Student: What surface of the target does this antibody Fv cover?

Tutor: A mostly helical face of a bacterial cytosolic protein, where basic and polar side chains surround small nonpolar patches. Every structure and binding outcome here is predicted from a modelled interface, not measured.

Student: The target's sequence is: MMSGTHKHRKNIVNRLARIEGHVRAVKQMAQEDRDCGDLLIQLAAIRSALDNCGKLILKDHLEGCVMEAVRNSDEAVVVKLNEAIDKYIK

The starting antibody is: VH: QITLKESGPTLVKPTQTLTLTCTFSGFSLSDLGVILSWIRQPPGKALEWLASISFVGLTYNNPSLKSRLTVTKDTSKNQVVLTMTNMDPVDTATYYCARGYEEGLDFNGFDIWGQGTLVTVSS VL: DIQMTQSPSSLSTSVGDRVTITCRASQDIYDQLAWYQQKPGKAPKLLIYAADTLQSGVASRFSGSGSGTDFTFTISSLQPEDVATYFCQQGYDDPLTFGQGTKLEIK

The predicted pose of the binder on its target:
Amino acid sequence: MMSGTHKHRKNIVNRLARIEGHVRAVKQMAQEDRDCGDLLIQLAAIRSALDNCGKLILKDHLEGCVMEAVRNSDEAVVVKLNEAIDKYIK
Amino acid sequence: QITLKESGPTLVKPTQTLTLTCTFSGFSLSDLGVILSWIRQPPGKALEWLASISFVGLTYNNPSLKSRLTVTKDTSKNQVVLTMTNMDPVDTATYYCARGYEEGLDFNGFDIWGQGTLVTVSS
Amino acid sequence: DIQMTQSPSSLSTSVGDRVTITCRASQDIYDQLAWYQQKPGKAPKLLIYAADTLQSGVASRFSGSGSGTDFTFTISSLQPEDVATYFCQQGYDDPLTFGQGTKLEIK
Repeated sequence: MMSGTHKHRKNIVNRLARIEGHVRAVKQMAQEDRDCGDLLIQLAAIRSALDNCGKLILKDHLEGCVMEAVRNSDEAVVVKLNEAIDKYIK
Repeated sequence: QITLKESGPTLVKPTQTLTLTCTFSGFSLSDLGVILSWIRQPPGKALEWLASISFVGLTYNNPSLKSRLTVTKDTSKNQVVLTMTNMDPVDTATYYCARGYEEGLDFNGFDIWGQGTLVTVSS
Repeated sequence: DIQMTQSPSSLSTSVGDRVTITCRASQDIYDQLAWYQQKPGKAPKLLIYAADTLQSGVASRFSGSGSGTDFTFTISSLQPEDVATYFCQQGYDDPLTFGQGTKLEIK
């Protein structure tokens, strides 16, 4: 779903890399028997980062679909956009 | 109640290594979303971001300087240390440490700054 | 690297006037834009983050707007204590980068 503008591809990849590093850090915390409350706080931060990354991916997809629909006068693109929104937001 | 203070040499000769320490109080580096950064400002010029350390200990360096920069932390002393190798006169600047927050990796700016320390690089 | 270009580079106006400063990013940075005030010999002070969110403790005469590449900073009614250099900063991608600044003076 990285079609369309590709404006944010580098940023999305960088966000995912930071999330991967954060998950690795939390794994190490769990291995070191760190406090449960601390682990849960970290997991909440990871979830927030994933949500923001998803919003950015969706926004990039939306912009691409709008540009394609305008250029081609193609209503099918709008349908594909609604399907992507439904899959993510459900 | 929240403070940051930079310390280290104010005069460094070309090719030497600069070591600056940021001592902070009133918060923990492990506080959710906290990022501590080093930022410099050459006289009369724009600010330049150097490096950051996140609340989980991940470090990020300015790519143009990455081989010269090392950022480390000492949580027991409430300190973050910048090491910058091979100093040159163009590196003369006021060096700041600054605290920022990331919320879901969205950056919310640097809300607390140290007073800054001028580092002059000359023979 | 993302370049941040401010306009104007300097501005001289009267107490009570509305001040507008613009910042343009070389690529789309969504809303990841902060505004700072810096007085001579002092560290920067954060005024606005996320393009339009006022930092706690900052006077309400300061505001920001914009998204994507074009951003605006506004002082609704200039006060004598607002004499300073103002600059924007993108927080979207490393390296984090700052605008060159706008020097604001009172006539």

Numbering runs sequentially along each chain, not by an antibody scheme. Is predicted binding gained or reduced with heavy-chain Leu105Ile?

Tutor: Reduced. This CDR-H3 leucine nestles against target Arg15, Arg18, Ile19 and Ala49. The mutant has no reliable pose, but isoleucine branches nearer the backbone and may fit that space poorly.

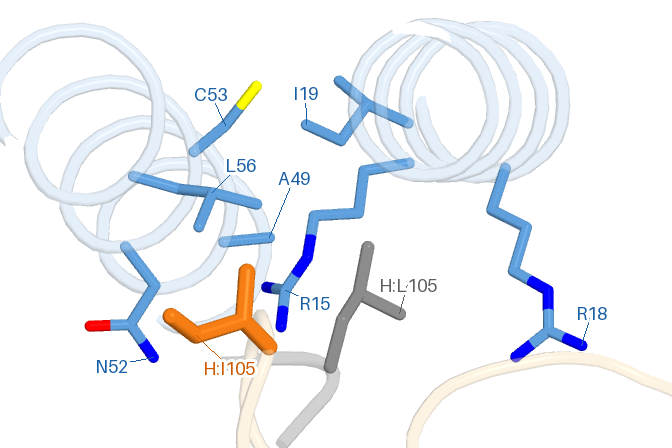
Heavy-chain Leu105Ile is overlaid on the earlier pose, with the old side chain gray, the new one orange, and target residues including Arg15, Arg18, Ile19 and Ala49 blue. Dashes in these pictures mark polar contacts in a single prediction; some don't hold up in repeat predictions, and the text doesn't count them.

Student: Would heavy-chain Phe55Thr/Glu102Tyr be expected to raise or lower binding?

Tutor: Lower it, most likely. Phe55 in CDR-H2 rests on target His22, and Glu102 in CDR-H3 forms a salt bridge with target Arg18. The new contacts are uncertain; losing the ring at one position, the charge at the other, or both could be responsible.

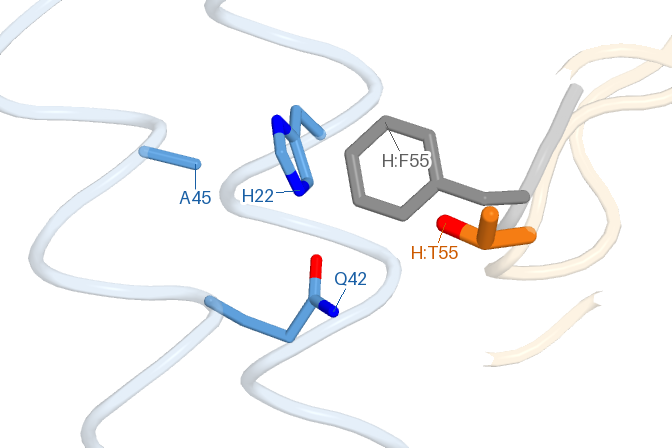
Heavy-chain Phe55Thr is shown with target His22, Gln42 and Ala45.

Student: Does heavy-chain Leu105Asp weaken or strengthen the modelled association?

Tutor: It weakens it greatly, and no dependable pose emerges. Despite the nearby arginines, burying a carboxylate beside target Ile19 and Ala49 probably costs too much in lost hydration.

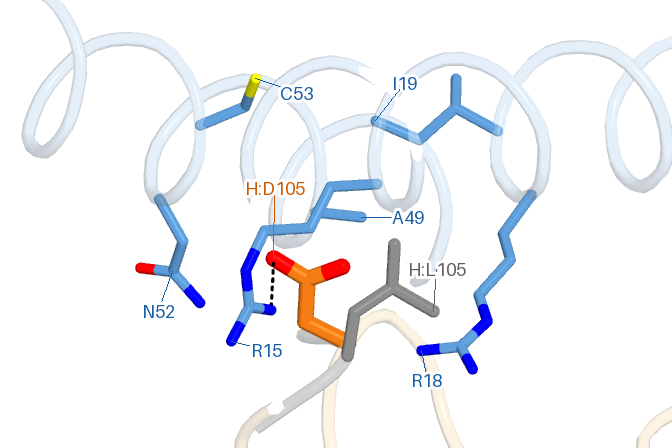
Heavy-chain Leu105Asp is shown among target Arg15, Arg18, Ile19 and Ala49.

Student: Is binding gained or reduced with heavy-chain Val56His/Leu105Trp?

Tutor: Reduced, by prediction. Val56 in CDR-H2 lies against target His22. Histidine is larger and more polar, while tryptophan may overfill the leucine's site. The mutant's placement is unclear, and neither swap can be blamed alone.

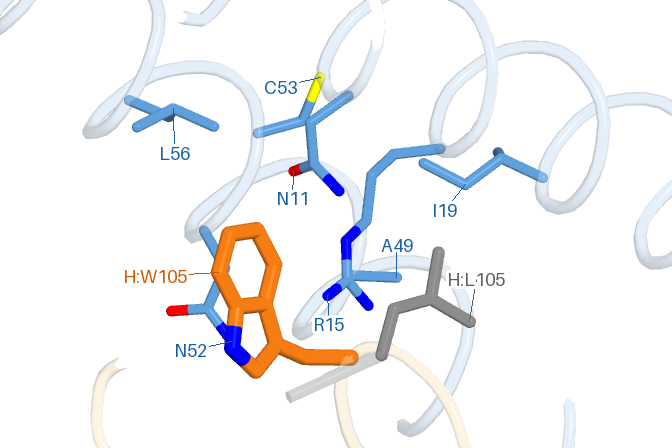
Heavy-chain Leu105Trp appears with target Arg15, Ile19, Ala49 and Asn52.

Student: Should heavy-chain Glu103Phe raise or lower binding?

Tutor: It is expected to lower it. This CDR-H3 glutamate hydrogen-bonds to target Asn52 through its backbone. With no trustworthy mutant pose, I can only infer that a bulky nonpolar ring disturbs how the loop sits.

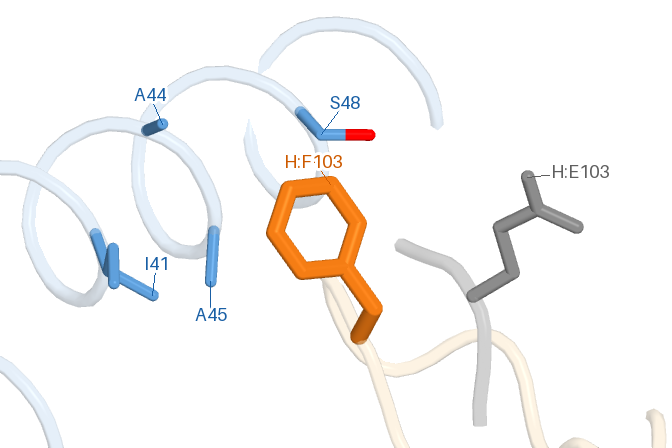
Heavy-chain Glu103Phe appears with target Ile41, Ala44, Ala45 and Ser48.

Student: Does light-chain Asp93Glu weaken or strengthen the association?

Tutor: Neither, in the prediction. Asp93 in CDR-L3 hydrogen-bonds to target Asn11, whereas the longer glutamate finds no lasting partner. Heavy-chain Asp106 also loses its hydrogen bond to target Asn52, and light-chain Asp94 its salt bridge to target Arg18. The contacts don't explain why this costs so little.

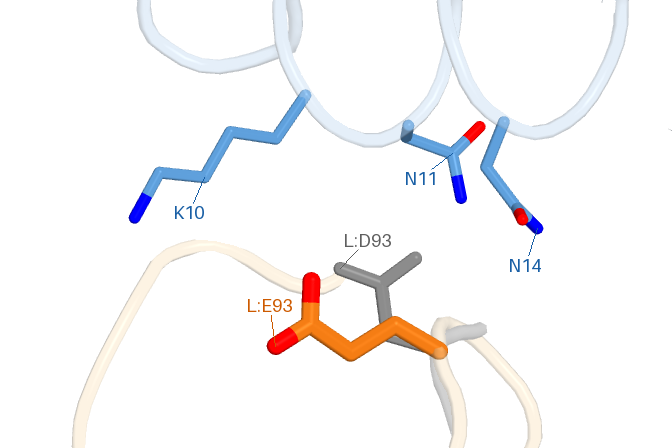
Light-chain Asp93Glu is shown with target Lys10, Asn11 and Asn14.

Student: Is computed binding gained or reduced with light-chain Asp93His?

Tutor: Neither; it's about the same. Histidine gives up the bond to target Asn11 and leans on Lys10 and Asn14, perhaps an even trade.

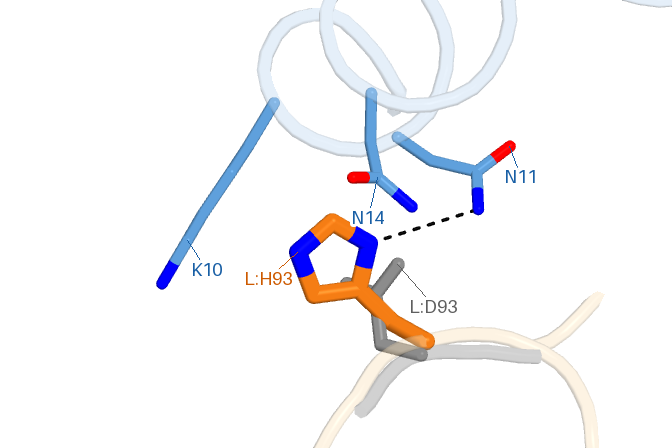
Light-chain Asp93His is shown with target Lys10, Asn11 and Asn14.

Student: Would heavy-chain Glu103Asp be expected to raise or lower binding?

Tutor: It would likely leave it unchanged. The shorter acid keeps the backbone bond to target Asn52, although heavy-chain Asp106 loses its own bond to that residue. Glutamate's extra reach seems unnecessary.

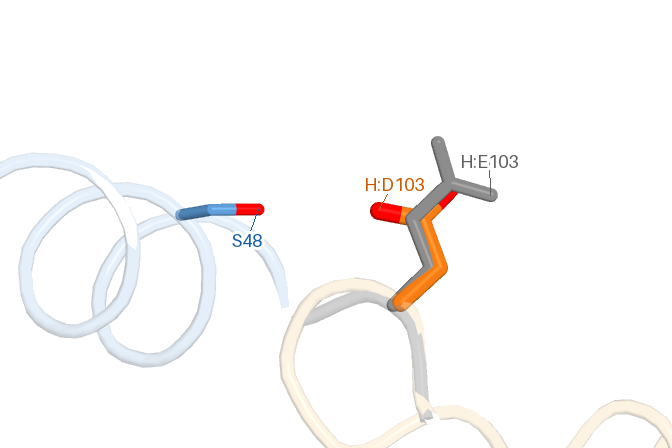
Heavy-chain Glu103Asp appears beside target Ser48.

Student: Does heavy-chain Asp106Leu/light-chain Asp94Tyr weaken or strengthen the predicted association?

Tutor: It does neither. In CDR-H3, Asp106's salt bridge to target Arg15 and hydrogen bond to Asn52 give way to leucine packing against Asn52. In CDR-L3, Asp94's bridge to target Arg18 goes, and tyrosine only grazes Lys10 and Arg18. Other contacts may compensate: heavy-chain Leu105 and light-chain Tyr92 gain backbone hydrogen bonds to target Arg15, and light-chain Asp93 settles against target Asn11.

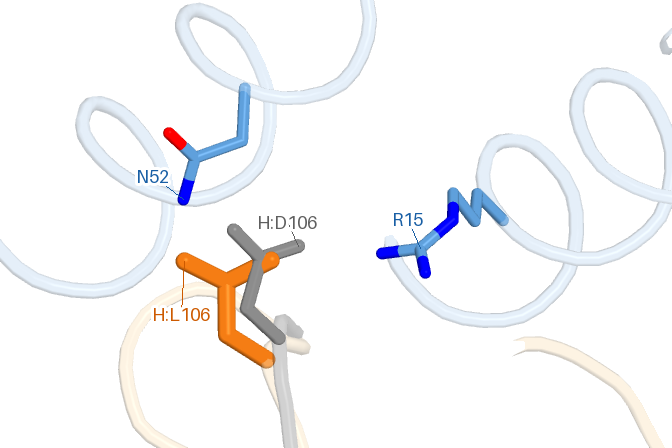
Heavy-chain Asp106Leu appears with target Arg15 and Asn52.

Student: Is binding gained or reduced with heavy-chain Tyr60Val/light-chain Asp93Ser?

Tutor: Predicted binding is reduced. Tyr60 in CDR-H2 lies against target Arg18, which valine may not reach, and serine may lose Asp93's bond to target Asn11. The tolerance of position 93 casts suspicion on the tyrosine swap, but that is not isolated, and the pose is unresolved.

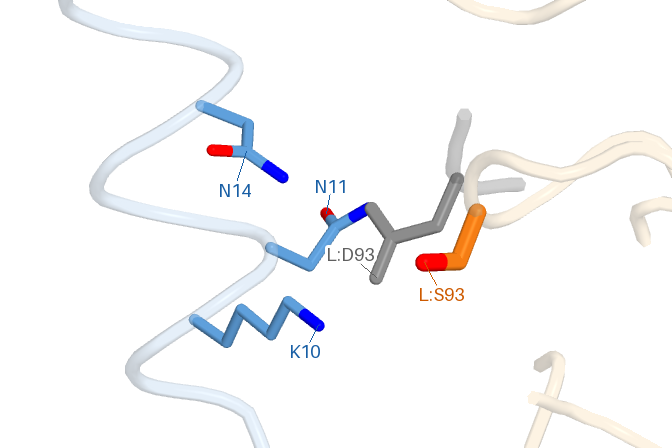
Light-chain Asp93Ser is shown with target Lys10, Asn11 and Asn14.

Student: Would light-chain Tyr92Arg be expected to raise or lower binding?

Tutor: Lower it, most likely. This CDR-L3 tyrosine packs against target His8 and Asn11 and hydrogen-bonds to both, with a backbone bond to Asn11. Arginine cannot be placed confidently, but it removes the ring and adds positive charge near an already basic surface.

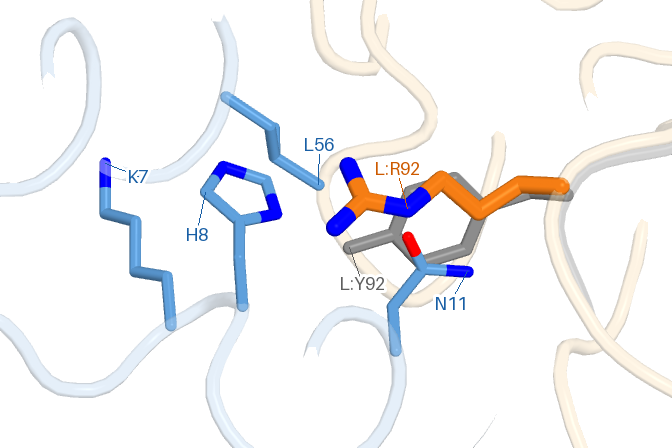
Light-chain Tyr92Arg is overlaid on the earlier pose beside target Lys7, His8, Asn11 and Leu56.

Student: Does heavy-chain Phe55Leu/Asp106Ser weaken or strengthen the modelled association?

Tutor: It weakens it. The swaps remove the ring on target His22 and the acid that engages target Arg15 and Asn52, leaving no convincing pose. Both mutants lacking Phe55 fare worse, which suggests that its ring matters, though each carries a second swap.

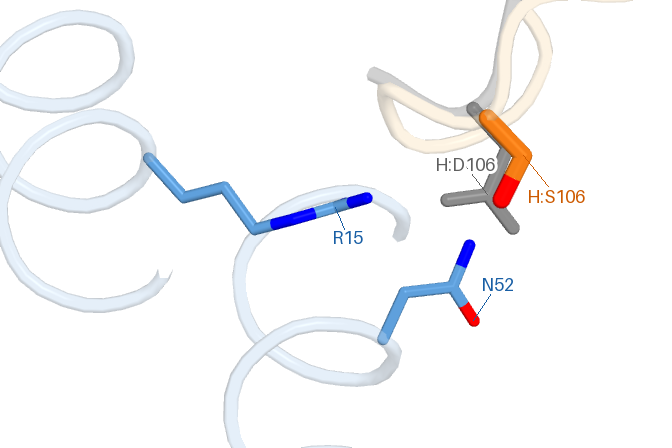
Heavy-chain Asp106Ser appears with target Arg15 and Asn52.

Student: Is predicted binding gained or reduced with light-chain Tyr30Thr/Asp93Thr?

Tutor: Neither, so the working design is still the starting one. Tyr30 in CDR-L1 rests on target Leu56 and Lys59, while the smaller threonine merely brushes those and His8. Thr93 hydrogen-bonds to target Asn14 instead of Asn11. A new salt bridge from light-chain Asp28 to target Lys59 may offset the lost packing.

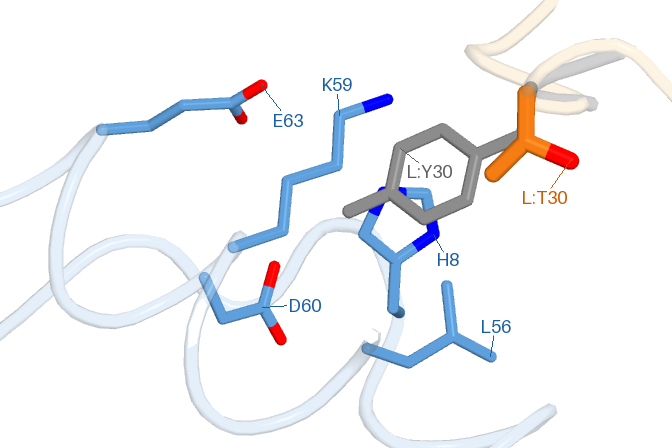
Light-chain Tyr30Thr is shown with target His8, Leu56 and Lys59.

Student: Relative to the working design, would heavy-chain Asn108Gln be expected to raise or lower binding?

Tutor: Raise it, most likely, and the swap is kept. Neither amide at this CDR-H3 position holds a stable contact with the target. However, heavy-chain Glu103 gains a hydrogen bond to target Ser48, and light-chain Asp93 gains packing against target Asn11. The effect is presumably indirect, perhaps through loop shape.

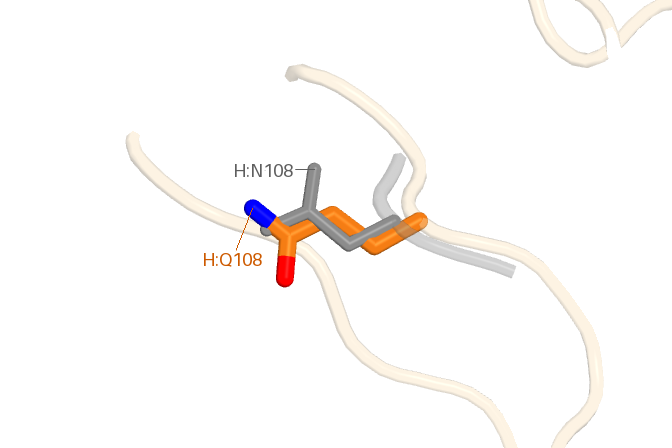
Heavy-chain Asn108Gln is shown with no target residue close enough to draw.

Student: Does adding heavy-chain Leu58Gln weaken or strengthen the association?

Tutor: It is predicted to strengthen it, and joins the working design. Leu58 in CDR-H2 sits against target Gly21; glutamine only skims Ala17, Arg18 and Gly21. Heavy-chain Val56 now meets target Ala25, and heavy-chain Tyr60 hydrogen-bonds to target Arg18, although light-chain Asp94 loses its salt bridge there. A flexible polar side chain may let its neighbours settle better.

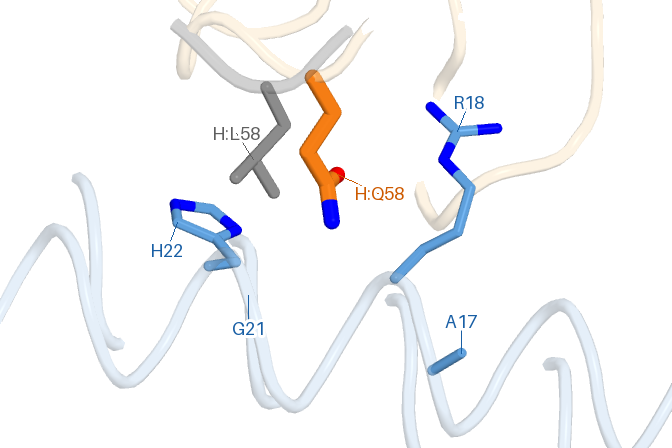
Heavy-chain Leu58Gln appears with target Ala17, Arg18, Gly21 and His22.

Student: Is binding gained or reduced with heavy-chain Leu105Gly/light-chain Tyr30Leu?

Tutor: Gained, by prediction, and both swaps are kept. Glycine gives up leucine's packing but makes a backbone hydrogen bond to target Arg18. Light-chain Tyr30, by now scarcely reaching target Lys59, becomes a leucine resting on target His8 and Leu56. Heavy-chain Tyr60 loses its hold on target Arg18, and heavy-chain Glu103 its backbone bond to target Asn52. Glycine may let the backbone approach without the shape or charge problems of isoleucine, tryptophan and aspartate, but either swap could supply the gain.

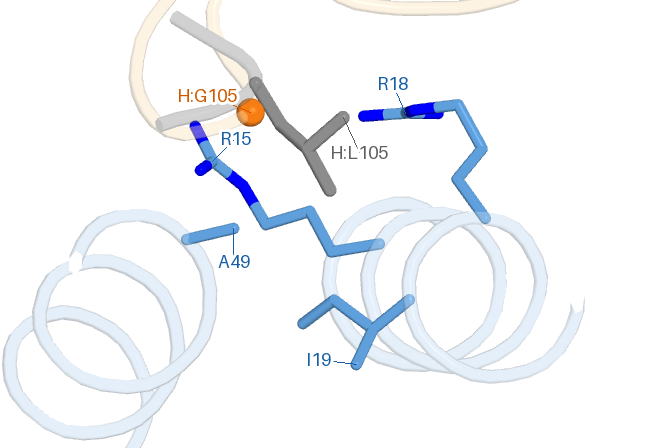
Heavy-chain Leu105Gly is shown among target Arg15, Arg18, Ile19 and Ala49.

Student: Which design comes out best overall?

Tutor: The one with heavy-chain Leu58Gln/Leu105Gly/Asn108Gln and light-chain Tyr30Leu. Its predicted binding is far better than the start's, with moderate confidence in the interface. Its sequence is: VH: QITLKESGPTLVKPTQTLTLTCTFSGFSLSDLGVILSWIRQPPGKALEWLASISFVGQTYNNPSLKSRLTVTKDTSKNQVVLTMTNMDPVDTATYYCARGYEEGGDFQGFDIWGQGTLVTVSS VL: DIQMTQSPSSLSTSVGDRVTITCRASQDILDQLAWYQQKPGKAPKLLIYAADTLQSGVASRFSGSGSGTDFTFTISSLQPEDVATYFCQQGYDDPLTFGQGTKLEIK

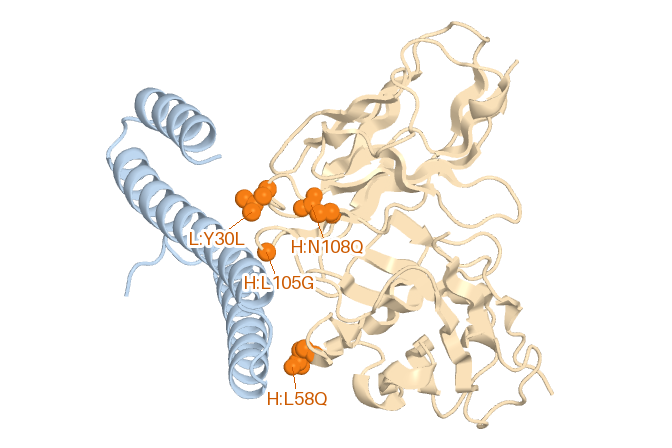
The final complex shows the target in pale blue, the binder in pale orange, and side chains that differ from the start as orange spheres.

Student: So what does this target want from a binder?

Tutor: The predictions favor acids facing its basic residues: heavy-chain Glu102 at target Arg18, light-chain Asp28 at target Lys7, and heavy-chain Asp106 at target Arg15, though one paired mutant does without that last acid. They favor rings at its histidines, with light-chain Tyr92 on target His8 and Asn11, and probably heavy-chain Phe55 on target His22. Aliphatic side chains add packing: heavy-chain Leu32 on target Ala45, heavy-chain Val56 on target His22 and Ala25, and light-chain Leu30 on target His8 and Leu56.

Heavy-chain Gly104 and Gly105 supply backbone bonds to target Asn52 and Arg18. Glutamine is favored at heavy-chain 58 and 108 despite little direct contact, while light-chain 93 tolerates variety. The predictions argue against isoleucine and especially aspartate at heavy-chain 105, phenylalanine at heavy-chain 103, and arginine at light-chain 92. On the weaker evidence of paired swaps, they also discourage tryptophan at heavy-chain 105 and shrinking heavy-chain Tyr60.